Fitting a nanobody to a YCII-related protein

How does a binder grip a surface that mixes oily and polar chemistry? On this bacterial YCII-related domain-containing protein, methionines, leucines and prolines lie among histidines, a serine and an arginine. Covering the oily groups releases water, but polar groups buried along with them need new partners.

Target sequence: MSDVTHYLYKIQPSRPEMLTHGPTPKEAEIVSQHFAYLKQLTEQGVVILAGRTLNTDESSFGIVILQADSETTARQVMNHDPAVKHEVMHAELFPYRIALMAQNDGP

Starting nanobody: QVQLQESGGGLVQAGGSLRLSCVASGRISSDNRSVWFRQAPGKERKFVAAILDGDTNYAESVKGRFTISRDNAKNTVHLQMNSLKPEDTAVYYCHSFDIISFVTYWGKGTQVTVSS

Predicted complex (target, then binder):
């Protein structure tokens, strides 16, 4: 049980109108920092995958799948996400197992 | 680099109609939501209408009078404004944002003036 090496956090806007009406200037600035944060972590190999659903109603969500050697470390990664830190989005952390992943079959 | 250009503004009598257009000059992904905002003199910019993949949302003050639509072939978004009132007087701005990255674009605005 102590061999968990992946975590997922589910992330959603705190204000649903950010998706339906557009971000406020403050929200846009913070979400830009959030995207840069995830891009940097992906380049470092800490984040394996980041994405979101394309619907804009209240059921919309994003996910971040990351590698960490403990839940404490994973939670720090989640809580330092600028969108979470500044409460533009809220997030929930889960231990995660990658069961299947596509291989080099594309383009 | 995307640039947005509004057109169709002008002076119109109360009860009249105008049709605004917003043409994008660059590639816009299918993930972009198109929005109209308006700004009356001395006021903050306010939401009017938005569209993504046929899903539309309207400010309460314009429901039933304004219709937003998108022509993907012409890379153009329209705002049909009917039953215009003096309180609709404002600069109307076209806005587009990527719902994945939230990269945003704004047009320069087009003036709509509704006289009594």
């Amino acid at each position: 049980m102590s061999d968990v090496t992946h975590y997922l956090y589910k992330i959603q806007p705190s204000r649903p109108e950010m998706l339906t009406h557009g971000p406020t200037p403050k929200e846009a600035e913070i979400v830009s920092q959030h995207f840069a944060y995830l891009k940097q972590l992906t380049e470092q190999g800490v984040v394996i995958l980041a994405g979101r659903t394309l619907n804009t109603d209240e059921s919309s969500f994003g996910i971040v799948i990351l590698q960490a050697d403990s839940e404490t470390t994973a939670r720090q990664v989640m809580n330092h996400d600028p969108a979470v830190k500044h409460e533009v989005m809220h997030a929930e952390l889960f231990p995660y197992r990658i069961a299947l992943m596509a291989q080099n079959d594309g383009p | 680099q995307v640039q947005l250009q509004e057109s169709g503004g002008g002076l119109v009598q109360a009860g009249g109609s105008l049709r605004l257009s917003c043409v994008a000059s660059g590639r816009i992904s299918s993930d972009n939501r198109s929005v109209w905002f308006r700004q009356a003199p001395g006021k903050e910019r306010k939401f009017v209408a938005a569209i993504l993949d046929g899903d539309t949302n309207y400010a309460e003050s314009v429901k039933g009078r304004f219709t937003i639509s998108r022509d993907n072939a012409k890379n153009t978004v329209h705002l049909q404004m009917n039953s215009l009132k003096p309180e609709d007087t404002a600069v109307y701005y076209c806005h587009s944002f990527d719902i994945i990255s939230f990269v945003t674009y704004w047009g320069k605005g087009t003036q709509v003036t509704v006289s009594s």

Numbering runs sequentially along each chain, without an antibody scheme. Every structure and outcome here is computed, not measured. Each candidate carries one or more swaps in the nanobody and is compared with the template, the best design so far. The first template has no reliably predicted binding position.

Would T104N, in CDR3, make the binder better? Probably, yes. A defined complex appears, with N104 resting on target A28 and hydrogen-bonding to its backbone and to target S32. The amide may reach partners that threonine cannot. This candidate becomes the template.

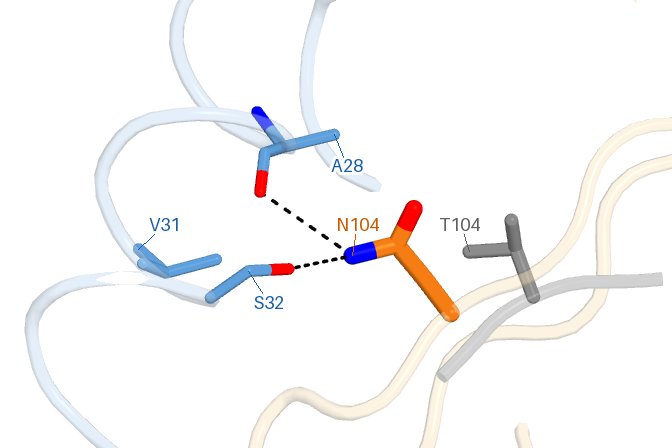
T104N beside target A28, V31 and S32, with the old side chain gray, the new one orange and target residues blue. The close-ups each come from a single predicted structure, whose polar contacts are dashed; a bond that most other predictions lack is treated as absent in the text.

Is I99L, also in CDR3, a gain or a loss? Seemingly a loss. The backbone of I99 hydrogen-bonds to target R52, but with leucine the complex becomes uncertain. That bond needs no particular side chain, so the cause is unclear.

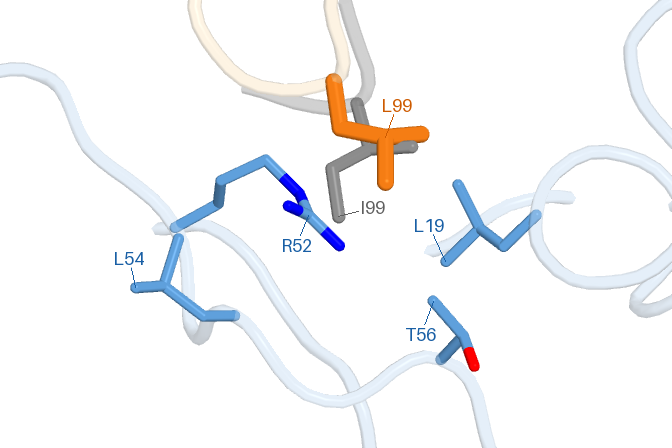
I99L with target L19, R52, L54 and T56.

Is it fair to say that S101G binds better? No, it is predicted to bind far worse. S101 lies against target F35, and no dependable pose survives the swap. Glycine removes the side chain and may loosen CDR3.

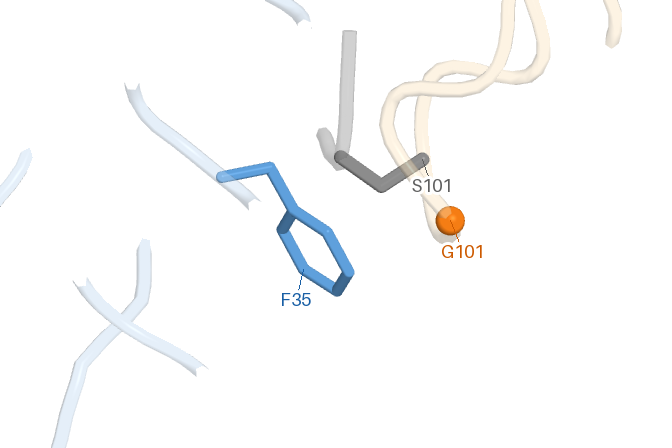
S101G with target F35.

Can F97I out-bind the template? No, in the prediction it falls far short. The CDR3 ring of F97 covers target M18 and P23, while isoleucine leaves the placement unresolved. Oiliness alone appears insufficient here.

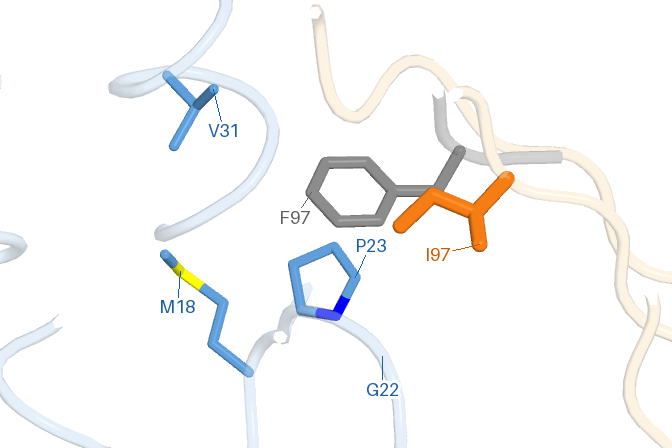
F97I with target M18, G22, P23 and V31.

Is binding preserved, improved or reduced by D31Y? Improved, as modelled. D31 in CDR1 has no lasting contact, whereas tyrosine reaches target L54, plausibly shielding that oily side chain with its ring. The swap joins the template.

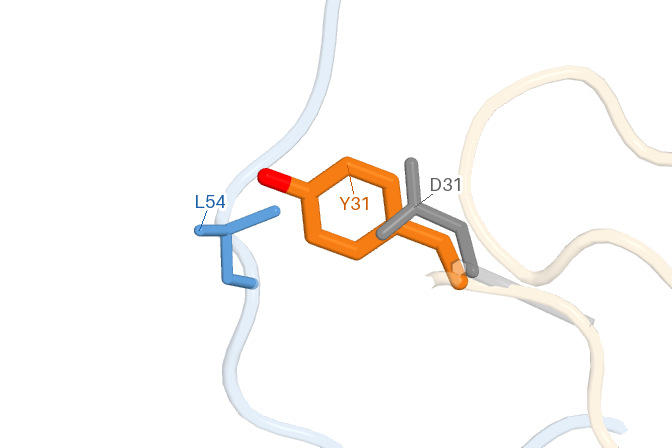
D31Y with target L54.

Would I100V make a better binder? Probably, yes. I100 in CDR3 touches target R52 and L54, and the smaller valine keeps only R52. Losing a contact does not explain the gain, but valine is carried forward.

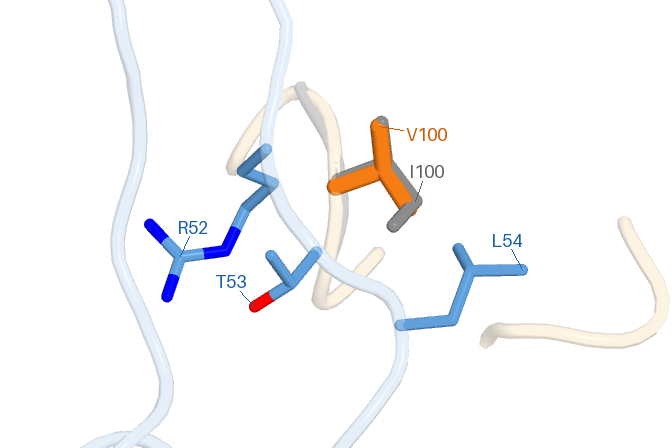
I100V with target R52, T53 and L54.

Does N57H count as a gain or a loss? Seemingly a gain. N57 in CDR2 meets target H21, and histidine extends the contact to target T20. A flat, polar ring may suit these partly polar neighbors. The template takes it on.

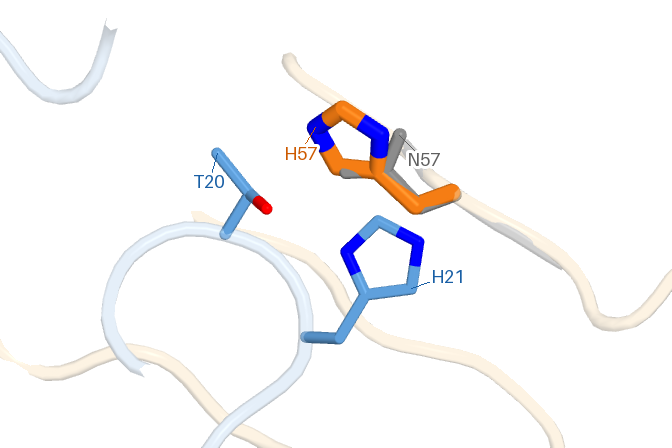
N57H with target T20 and H21.

Does the claim that S101T binds better hold up? No, predicted binding is about equal. Threonine sits against target F35 as serine does, and its extra methyl brings no evident benefit. The template keeps serine.

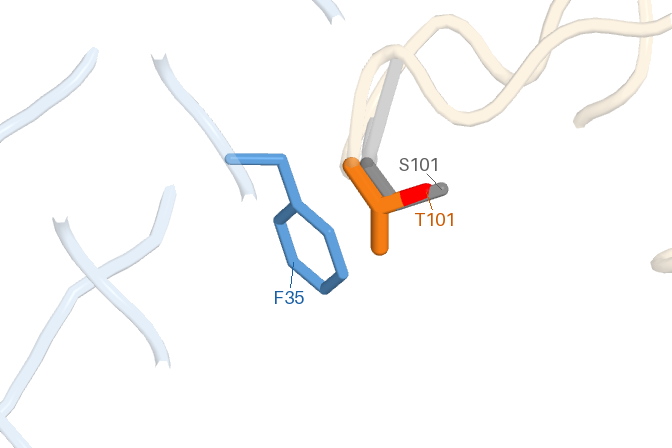
S101T with target F35.

Can F97W, V100I and F102Y together beat the template? No, they are predicted to fall far short. W97 adds target G22 to its contacts, and I100 regains target L54. At CDR3 position 102, phenylalanine nestles among target M18, L19, V31, H34, R52 and M89. Tyrosine gives up M18 and L19, while hydrogen-bonding to R52 and, through backbone, to target S32.

Elsewhere, I99 loses its bond to target R52, V103 leaves target F35, and N104 no longer rests on target A28. The larger side chains may displace the loop, though no single swap can be blamed.

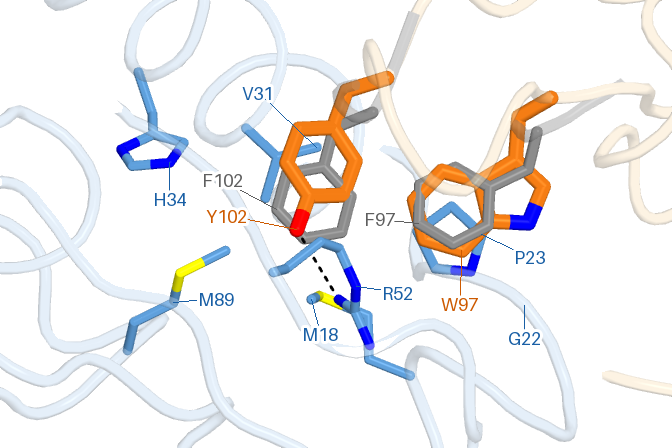
F102Y and F97W with target M18, G22, P23, V31, H34, R52 and M89.

What does S101G do to binding on the present template? It is expected to reduce it. The complex holds this time, but glycine only grazes target F35, again suggesting that a side chain is useful here.

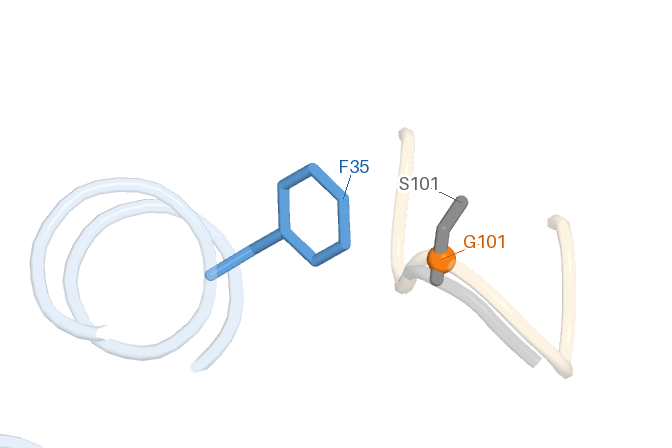
S101G with target F35.

Would F97D improve the binder? Probably not; it looks far worse. Aspartate keeps target P23 but loses M18 and L19. Binder R33 shifts from target T20 to G22, losing a hydrogen bond, and binder V35 leaves target H21. A short, charged group seems a poor cover for this oily patch.

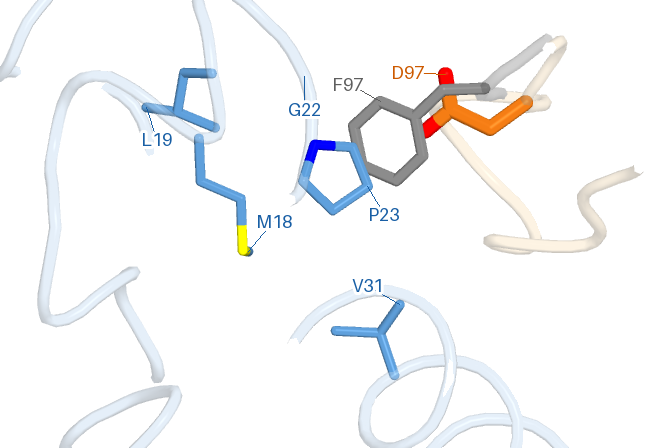
F97D with target M18, L19, G22, P23 and V31.

Is I99T a gain or a loss? Seemingly a large loss. Where I99 holds target R52 through its backbone, threonine yields no trustworthy complex. It branches like isoleucine, so its smaller size or polarity may be responsible.

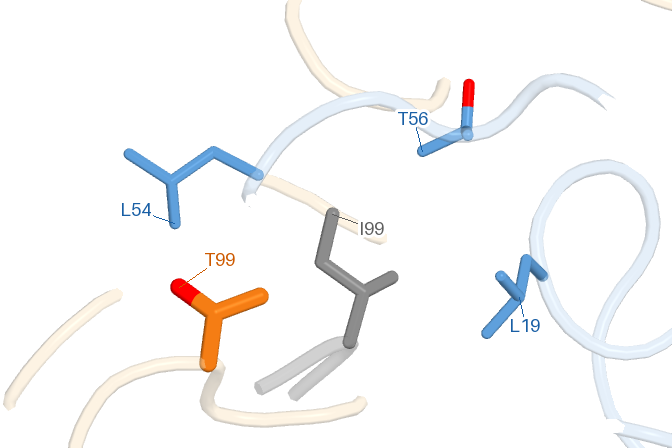
I99T laid onto the earlier design's pose, with target L19, L54 and T56.

Would it be fair to call F97M a better binder? No, it is predicted to be about equal. Methionine retains target P23 but not M18 or L19, and binder F102 loses target H34. The contacts do not explain the tie, though a flexible, nonpolar chain may stand in for the ring. Phenylalanine stays.

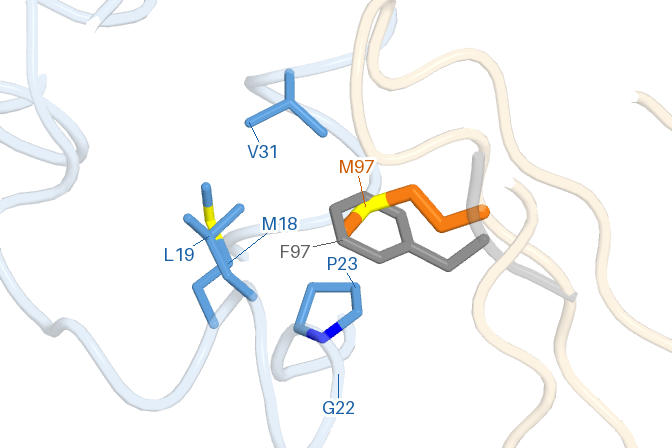
F97M with target M18, L19, G22, P23 and V31.

Can F97R outdo the template? No, its computed binding falls far short. The ring's contacts with target M18, L19 and P23 give way to an uncertain pose. Arginine is flexible like methionine, but its charge is probably costly to bury.

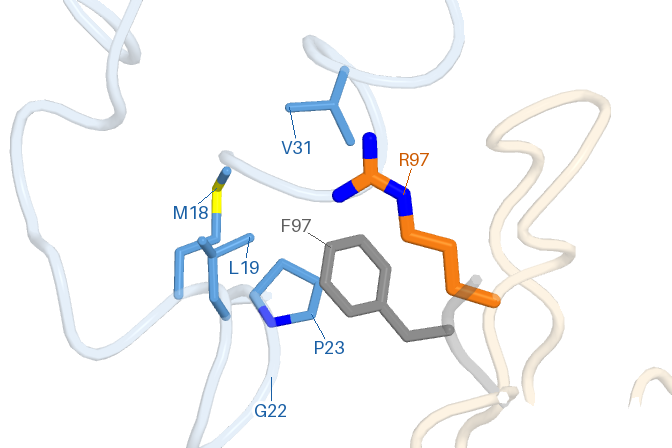
F97R laid onto the earlier design's pose, with target M18, L19, G22, P23 and V31.

Is binding preserved, improved or reduced by I99L, V100L and S101K together? Greatly reduced, by prediction. L99 keeps the backbone bond to target R52 and adds L19, L100 trades target R52 for L54, and K101 still meets target F35. Meanwhile, F97 loses target L19 and F102 loses target H34. Extra bulk may unsettle the loop, but the swaps' effects cannot be separated.

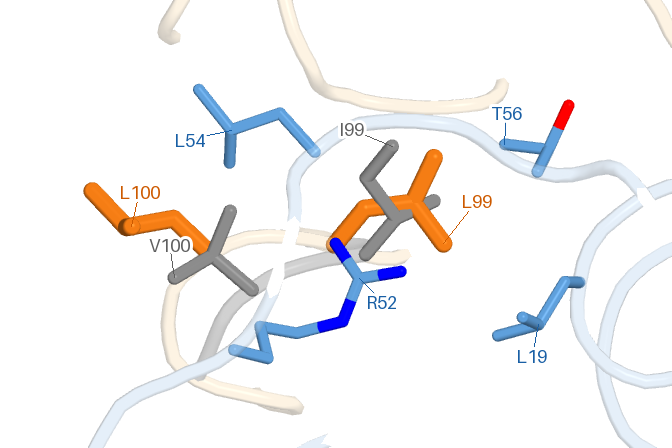
I99L and V100L with target L19, R52, L54 and T56.

Would S30E, in CDR1, make the binder better? Probably, yes. Neither serine nor glutamate touches the target consistently, so contacts offer no explanation. Glutamate enters the template.

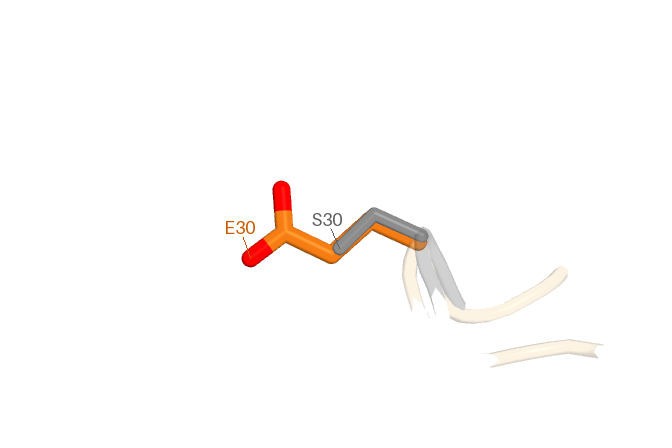
S30E, with no target residue close enough to be drawn.

Is F97Y a gain or a loss? Seemingly a large loss. Tyrosine keeps target P23 but exchanges M18 for G22, and binder R33 loses its hydrogen bond to the backbone of target T20. The added hydroxyl may push the ring out of place.

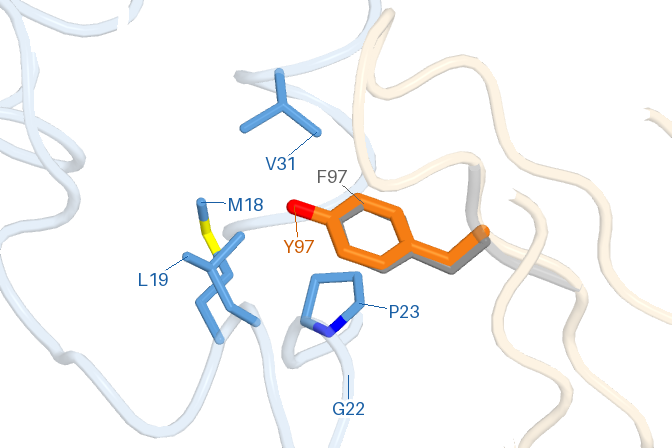
F97Y with target M18, L19, G22, P23 and V31.

Is it fair to say that N32T, I99L and S101T together bind better? Yes, according to the prediction. Position 32 in CDR1 has no persistent contact before or after. L99 adds target L19 while keeping its backbone bond to R52, and T101 stays on target F35. F97 gains target V31, and V100 leaves target R52.

All three swaps are kept, with none individually credited. On earlier templates, I99L alone looks worse and S101T alone neutral, so the surrounding sequence seems to matter.

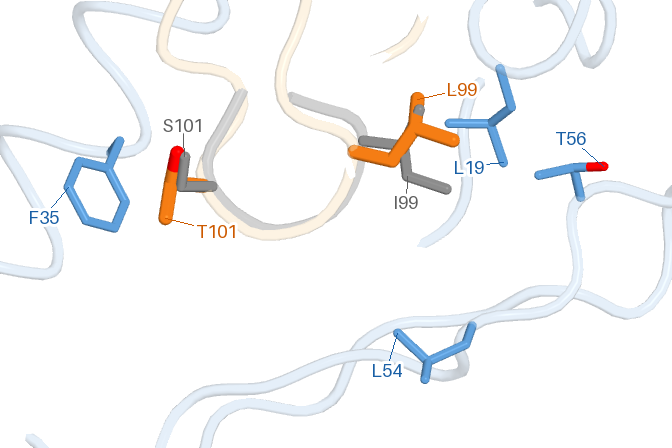
I99L and S101T with target L19, F35, L54 and T56.

Can F97P out-bind this template? No, it is predicted to fall far short. F97 covers target M18, P23 and V31, whereas proline leaves no convincing complex. It has little reach and constrains the backbone, and either could disrupt CDR3.

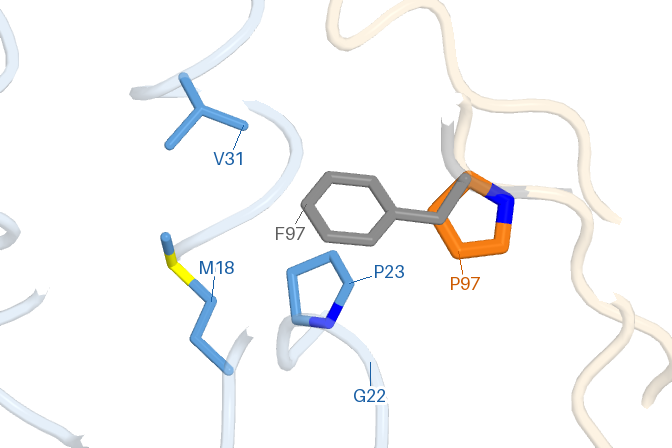
F97P with target M18, G22, P23 and V31.

Which design comes out best? The one carrying S30E, D31Y, N32T, N57H, I99L, I100V, S101T and T104N. It is predicted to bind far better than the start, with a confidently modelled interface.

Final nanobody: QVQLQESGGGLVQAGGSLRLSCVASGRISEYTRSVWFRQAPGKERKFVAAILDGDTHYAESVKGRFTISRDNAKNTVHLQMNSLKPEDTAVYYCHSFDLVTFVNYWGKGTQVTVSS

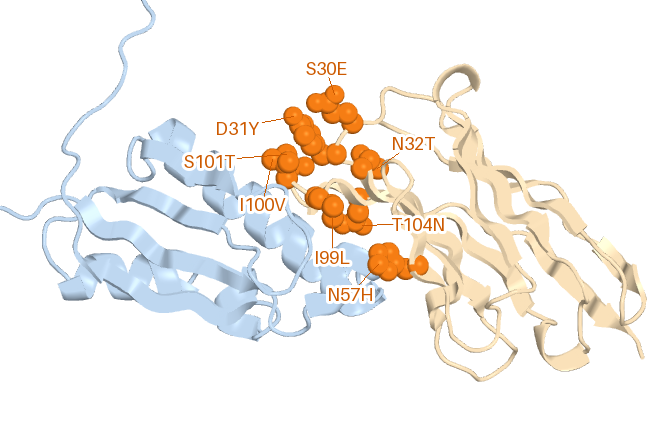
The whole final complex, with the target pale blue, the binder pale orange and side chains that differ from the start as orange spheres.

What does this target want from a binder? The predictions favor a nonpolar CDR3 core, with F97 over target M18, P23 and V31, and F102 among target M18, L19, V31, H34, R52 and M89. Methionine is tolerated at binder position 97. Position 99 suits isoleucine or, in the final setting, leucine, with its backbone bonded to target R52. Valine is preferred to isoleucine at 100, serine or threonine at 101 joins V103 against target F35, and asparagine at 104 bonds to target A28 and S32.

Around that core, they favor rings at binder positions 31 and 57, with tyrosine on target L54 and histidine on target T20 and H21. Other supporting contacts come from residues never varied. Binder R33 bonds to the backbone of target L19 and T20, binder V35, F47 and A50 meet target H21, binder H95 meets target P23, and framework R45 and W106 cover target P25.

The predictions argue against charge, tyrosine, isoleucine or proline at 97, threonine at 99 and glycine at 101. Both candidates that add bulk at several CDR3 positions also look far worse, even though they form new contacts.